Engineer: The binder covers a largely helical patch on a DUF4864 domain-containing protein from Alphaproteobacteria, where hydrophobic side chains lie among glycines and charged residues, beside a strand.

The target is: MIRLIAVFFLSMSTLLFADEKADIQSTISDQLRAFASDNFIEAFTHASPGIKDIFGTVENFSNMVKKGYPMVWRYNNFEFLNLEETPQGYSQIVRITDQNDKLFLLKYFMKNVAGIWKISGVSIIETSDFSA

The starting 74-residue minibinder is: EEEFLDLLGEVDPEMAEEQRRLRRAAKEIGDREEKARILRELWRRLYAEVSDPSERSARLVRLLFSILIEIFDQ

The predicted pose of the binder on its target:
Amino acid sequence: MIRLIAVFFLSMSTLLFADEKADIQSTISDQLRAFASDNFIEAFTHASPGIKDIFGTVENFSNMVKKGYPMVWRYNNFEFLNLEETPQGYSQIVRITDQNDKLFLLKYFMKNVAGIWKISGVSIIETSDFSA
Amino acid sequence: EEEFLDLLGEVDPEMAEEQRRLRRAAKEIGDREEKARILRELWRRLYAEVSDPSERSARLVRLLFSILIEIFDQ
């Protein structure tokens, strides 16, 4: 009886954490909306401690984003696609339509830091890598 | 990474060599705060070089971003 109760609570705990998708997508959407409104202080809060330590200031971080990832700064639309578990957390594919109607597929690397999902990296998925 | 250094070397081979040396030095640093300082210097030097809004400059920034995270998180 006690062993059955322990297994049940473990299963219930797993089910309670199964909705990481909503929390992950909320972190990403909050950062994207912060970028779009030039609220780089808030956008920086969604970055992982590692990213914060590397860039040091909101200004350095925002300069990187504007130069390397302008589609997350100035966009018309974004859509959440596949979510996959990784050894460090999750990766979330986000499709972004920029203001010239160009489509980008971005892979957001997500890490849980003290119960809060943070963005630990972003890469653009290059679909033409094999067409050389 | 090799793609970053190849791409940077096409426009500034001296900076590509400097980036390679600083990256190697950062990998051997154990102190977290000192490692972050070196990686931030790599960023600052690239940002100063890529002032134009070209796709090449954007790609260099993205490649360096991935490299910095990889080195810092290992």

Analyst: All structures and binding changes here are computed, not measured. Binder helices 3 and 4 cover target I51, I54, F55, M64 and Y69, while their connecting loop meets target K67. Each variant is compared with the baseline, the best design so far.

Engineer: Is R32Y, in binder helix 3, likely to gain or lose affinity?

Analyst: Likely to lose a great deal. Arginine forms a salt bridge with target D53. Tyrosine hydrogen-bonds to that aspartate and rests against it, but is neutral, so the charge probably matters.

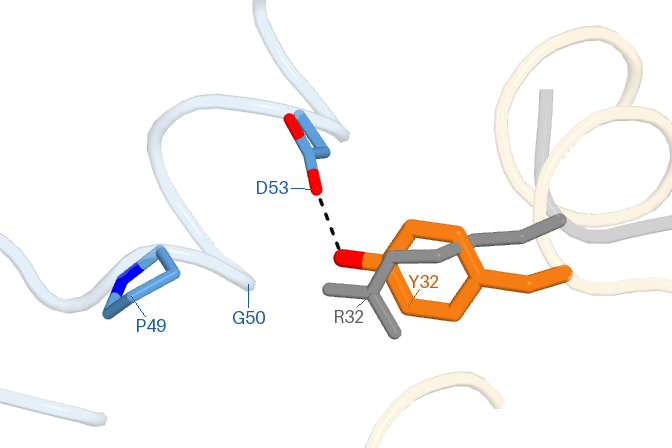
R32Y, with the old side chain gray, the new one orange, and target P49, G50 and D53 blue. Dashes in these pictures mark polar contacts in a single prediction; the text counts only contacts that most of the models share.

Engineer: Do A36H and Y47H in helix 3, with R62D in helix 4, improve, impair or maintain binding?

Analyst: They likely impair it severely. In the baseline, A36 touches target D53, Y47 touches target N63, and R62 lies against target G68, Y69 and I124, hydrogen-bonding to the glycine's backbone. The variant cannot be placed reliably, and no single edit can be blamed.

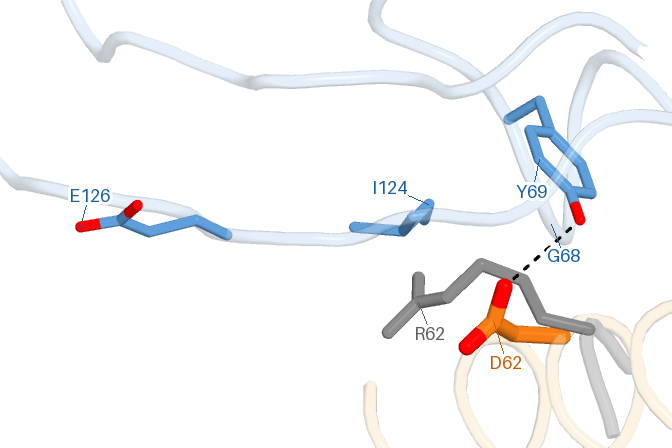
R62D with target G68, Y69, I124 and E126.

Engineer: Does F72I, in helix 4, reduce the binder's hold?

Analyst: No, the predicted hold becomes firmer, and this becomes the baseline. Phenylalanine contacts target G50, D53 and I54. Isoleucine keeps target G50 and I54, and binder I69 now reaches that I54 too. The smaller side chain may let the helix settle closer.

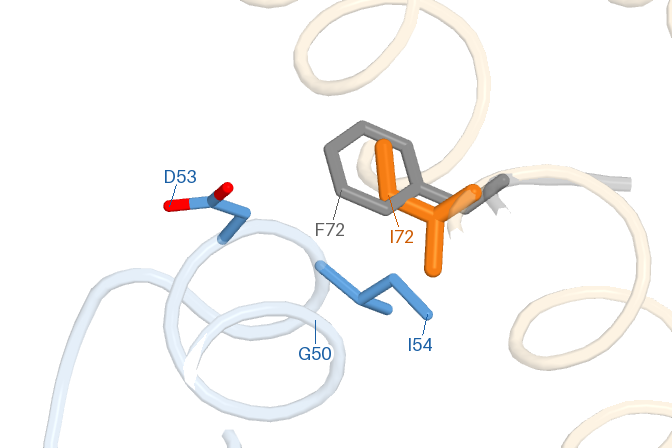
F72I with target G50, D53 and I54.

Engineer: Does I69V, a turn back along that helix, damage binding?

Analyst: It doesn't; modelled binding is about stable, and the baseline stays. Isoleucine sits against target I51 and I54, whereas valine only grazes them and target S120. Slightly looser packing seems tolerable here.

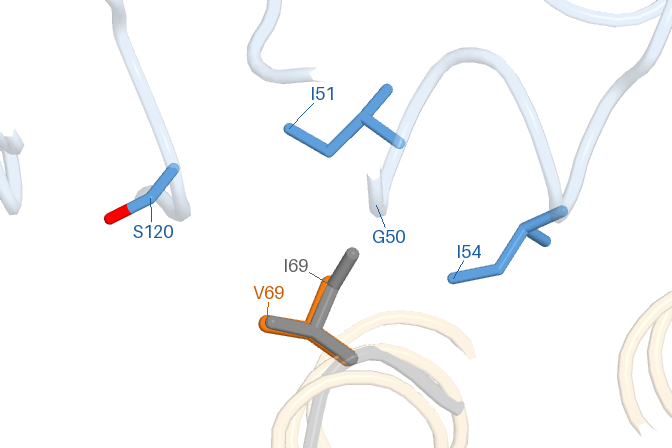
I69V with target G50, I51, I54 and S120.

Engineer: Against the baseline, does D52P in the loop, with A58S and F65V in helix 4, gain or lose affinity?

Analyst: It loses predicted affinity. Proline drops a backbone hydrogen bond to target K67, while serine adds a bond to that lysine's backbone. Valine keeps phenylalanine's contacts with target F55 and M64 but misses target I51, Y69 and G121. That lost coverage is a plausible cause, though the edits aren't separated.

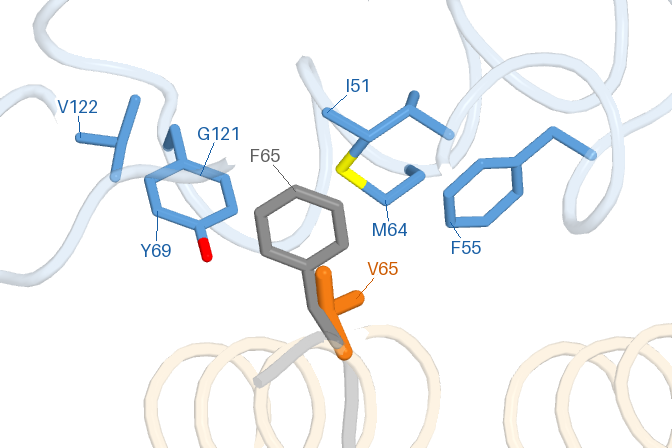
F65V with target I51, F55, M64, Y69, G121 and V122.

Engineer: Is the loop edit V50T likely to gain or lose affinity?

Analyst: Likely to lose it. Threonine keeps valine's backbone hydrogen bond to target K67 and adds one from its side chain, but binder D52 loses its bond to that lysine. This exchange doesn't clearly explain the decline.

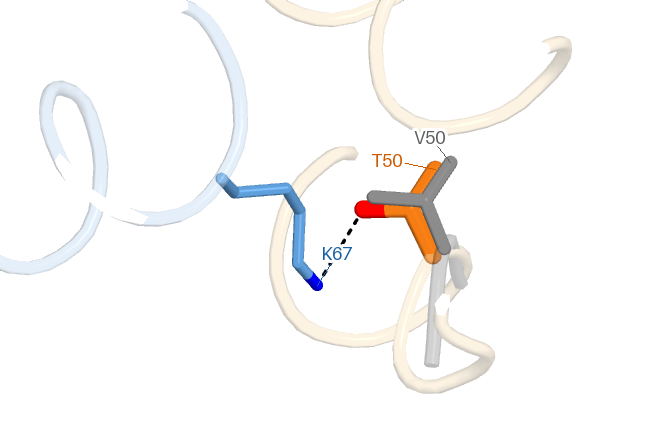
V50T with target K67.

Engineer: Does D73L, near the end of helix 4, improve, impair or maintain binding?

Analyst: It likely impairs it greatly. Aspartate only brushes target G50, K111 and S120, and leucine makes no lasting contact. Binder R40 gains contact with target F55 but loses its hydrogen bond to target I54's backbone. Negative charge near target K111 may help more than such light contact suggests.

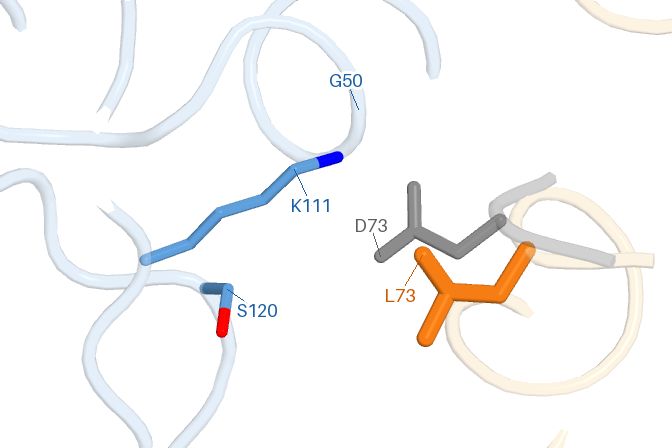
D73L with target G50, K111 and S120.

Engineer: Does S51Q, in the loop, weaken the hold?

Analyst: No, the computed hold is firmer, so the edit joins the baseline. Serine by now scarcely reaches target K67, while glutamine hydrogen-bonds to it through the binder's backbone. The benefit may therefore come from loop shape.

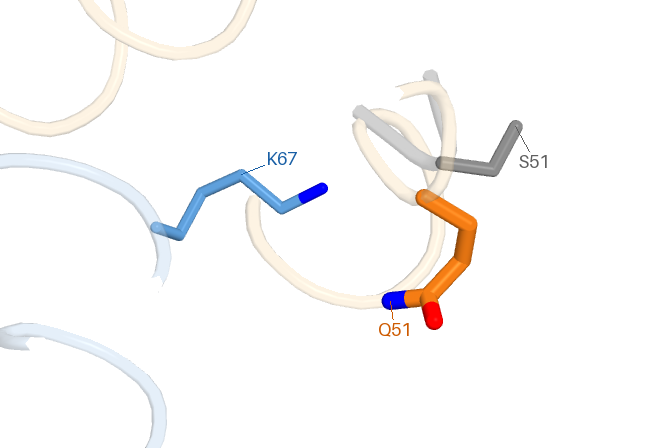
S51Q with target K67.

Engineer: Do R23L, E49V and L60I, in helices 2, 3 and 4 respectively, damage binding?

Analyst: They don't; predicted binding improves, and all three are carried forward. None of these positions steadily touches the target before or after, so the contacts neither explain the gain nor single out an edit.

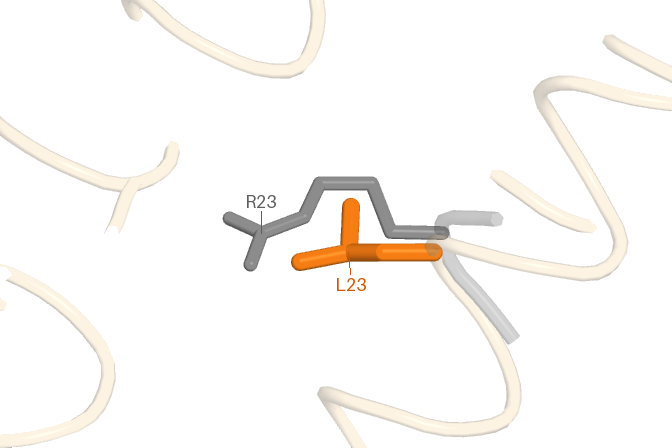
R23L, with no target residue near enough to draw.

Engineer: Does R59M, in helix 4, gain or lose affinity against that baseline?

Analyst: Neither; predicted affinity is roughly conserved, and arginine stays. Its salt bridge with target E126 disappears and methionine finds no steady partner, so that pairing appears dispensable.

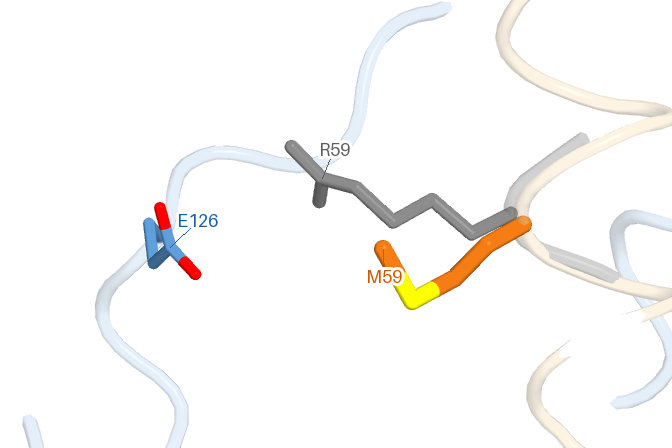
R59M with target E126.

Engineer: Is D52E, in the loop, likely to gain or lose affinity?

Analyst: Likely neither; affinity probably holds, and the baseline is unchanged. Aspartate's backbone hydrogen bond to target K67 gives way to a glancing contact, suggesting that this bond isn't essential.

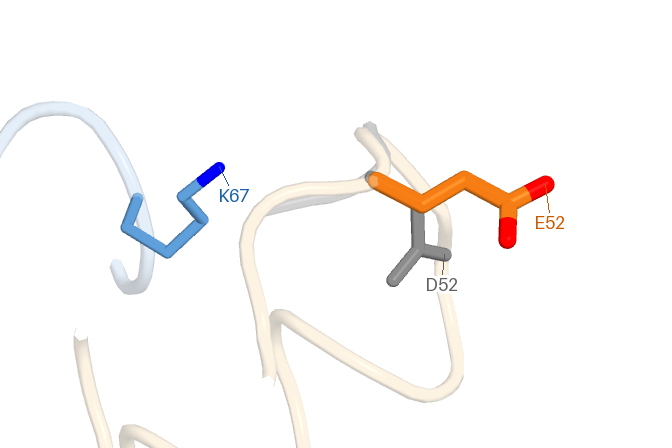
D52E with target K67.

Engineer: Does W43Q, in helix 3, improve, impair or maintain binding?

Analyst: It likely impairs it sharply. Tryptophan spans target F55, N60, N63 and M64 and hydrogen-bonds to target N60's backbone. Glutamine touches target F55 and bonds to target I54's backbone, which binder R40 releases. Binder Y47 also leaves target N63. A slim polar side chain apparently cannot replace the broad ring.

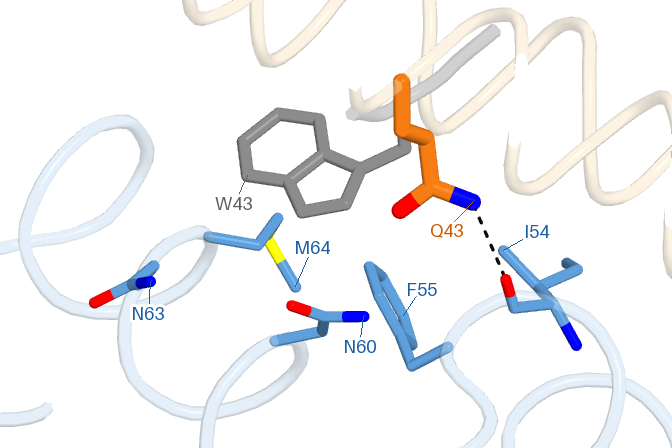
W43Q with target I54, F55, N60, N63 and M64.

Engineer: Does R40H in helix 3, with F65Q and L68N in helix 4, reduce the hold?

Analyst: Yes, the predicted hold is greatly reduced, with no dependable bound arrangement. In the baseline, R40 bonds to the backbone of target D53 and I54, F65 covers the hydrophobic patch, and L68 meets target I54. Shortening the arginine while making the others polar probably undermines this core, though their shares are unknown.

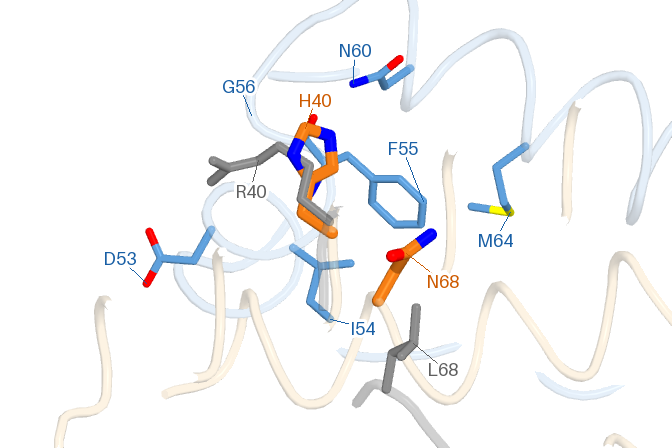
R40H and L68N, laid onto the earlier design's pose, with target D53, I54, F55, G56, N60 and M64.

Engineer: Do V50E and Q51Y in the loop, with I72K in helix 4, damage binding?

Analyst: They do; modelled binding suffers badly. Glutamate swaps a backbone bond to target K67 for a salt bridge, and tyrosine loses touch with that residue. The new lysine keeps isoleucine's packing and pairs with target D53, while binder R32 loses its salt bridge there and binder A36 its contact. Binder R40 also loses its bond to target I54. The new charges may displace better interactions, but no edit is isolated.

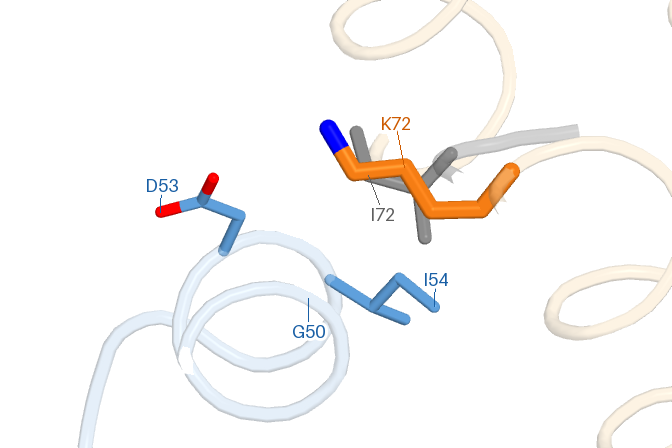
I72K with target G50, D53 and I54.

Engineer: Does Y47M, in helix 3, gain or lose affinity against the baseline?

Analyst: It is predicted to lose affinity. Tyrosine rests on target N63, whereas methionine turns to target K67. Binder W43 loses its packing against target N60 and N63, and binder R40 its bond to target I54, so tyrosine may brace its neighbours.

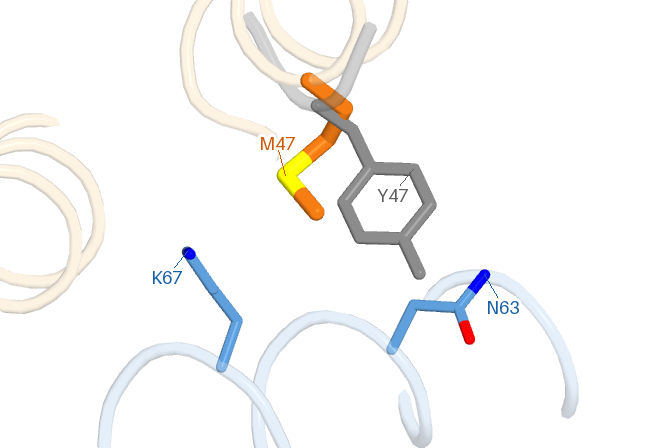
Y47M with target N63 and K67.

Engineer: Is L68A, in helix 4, likely to gain or lose affinity?

Analyst: Likely to lose it. Alanine still touches target I54, but binder R40's bond there goes, as does binder W43's packing against target N60 and N63. Binder Y47 picks up bonds to the backbone of target N60 and M64. Leucine's bulk may keep the helices seated.

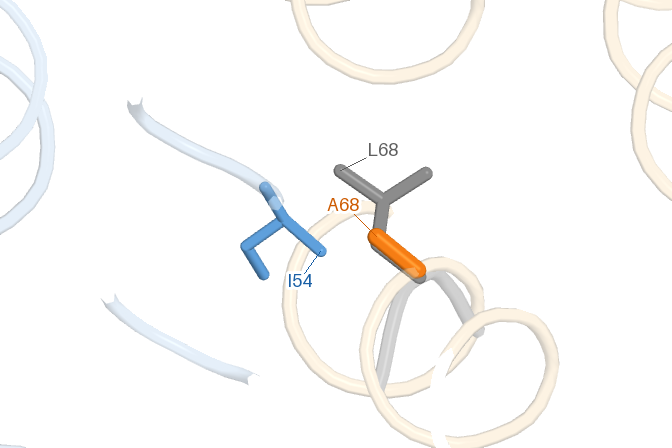
L68A with target I54.

Engineer: Does W43Y, in helix 3, improve, impair or maintain binding?

Analyst: It likely impairs it heavily. Tyrosine keeps contact with target F55 and M64 and hydrogen-bonds to the backbone of target N60 and M64, but lacks tryptophan's packing against target N60 and N63. Together with W43Q, this suggests that the larger ring's coverage matters more than hydrogen bonding.

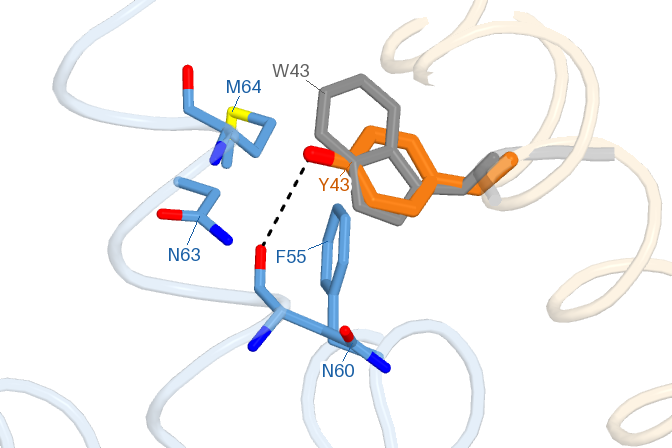
W43Y with target F55, N60, N63 and M64.

Engineer: Which design is best overall?

Analyst: The one carrying R23L, E49V, S51Q, L60I and F72I, which has a confidently modelled interface and is predicted to bind far better than the start.

Its sequence is: EEEFLDLLGEVDPEMAEEQRRLLRAAKEIGDREEKARILRELWRRLYAVVQDPSERSARIVRLLFSILIEIIDQ

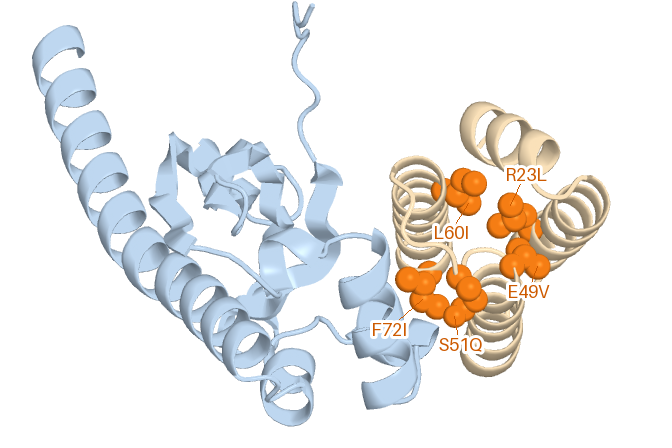
The final complex, with the target pale blue, the binder pale orange, and side chains that differ from the start as orange spheres.

Engineer: What does this target want from a binder?

Analyst: The predictions favor large aromatics, binder W43 and F65, over target F55 and M64, with binder Y47 alongside. Around target I54 they favor aliphatic side chains: leucine at binder position 68, isoleucine or valine at 69, and isoleucine at 72. Among polar residues, they favor binder R32 paired with target D53, binder R40 and R62 bonding to target backbone, aspartate at binder position 73, and a loop with V50 and Q51 presenting its backbone to target K67. The case for binder R40, R62 and F65 rests on contacts and combined edits.

Binder R59 and D52 allow some change. The predictions argue against shrinking the central side chains, making the hydrophobic ones polar, or adding hydrogen bonds and salt bridges at the expense of existing contacts.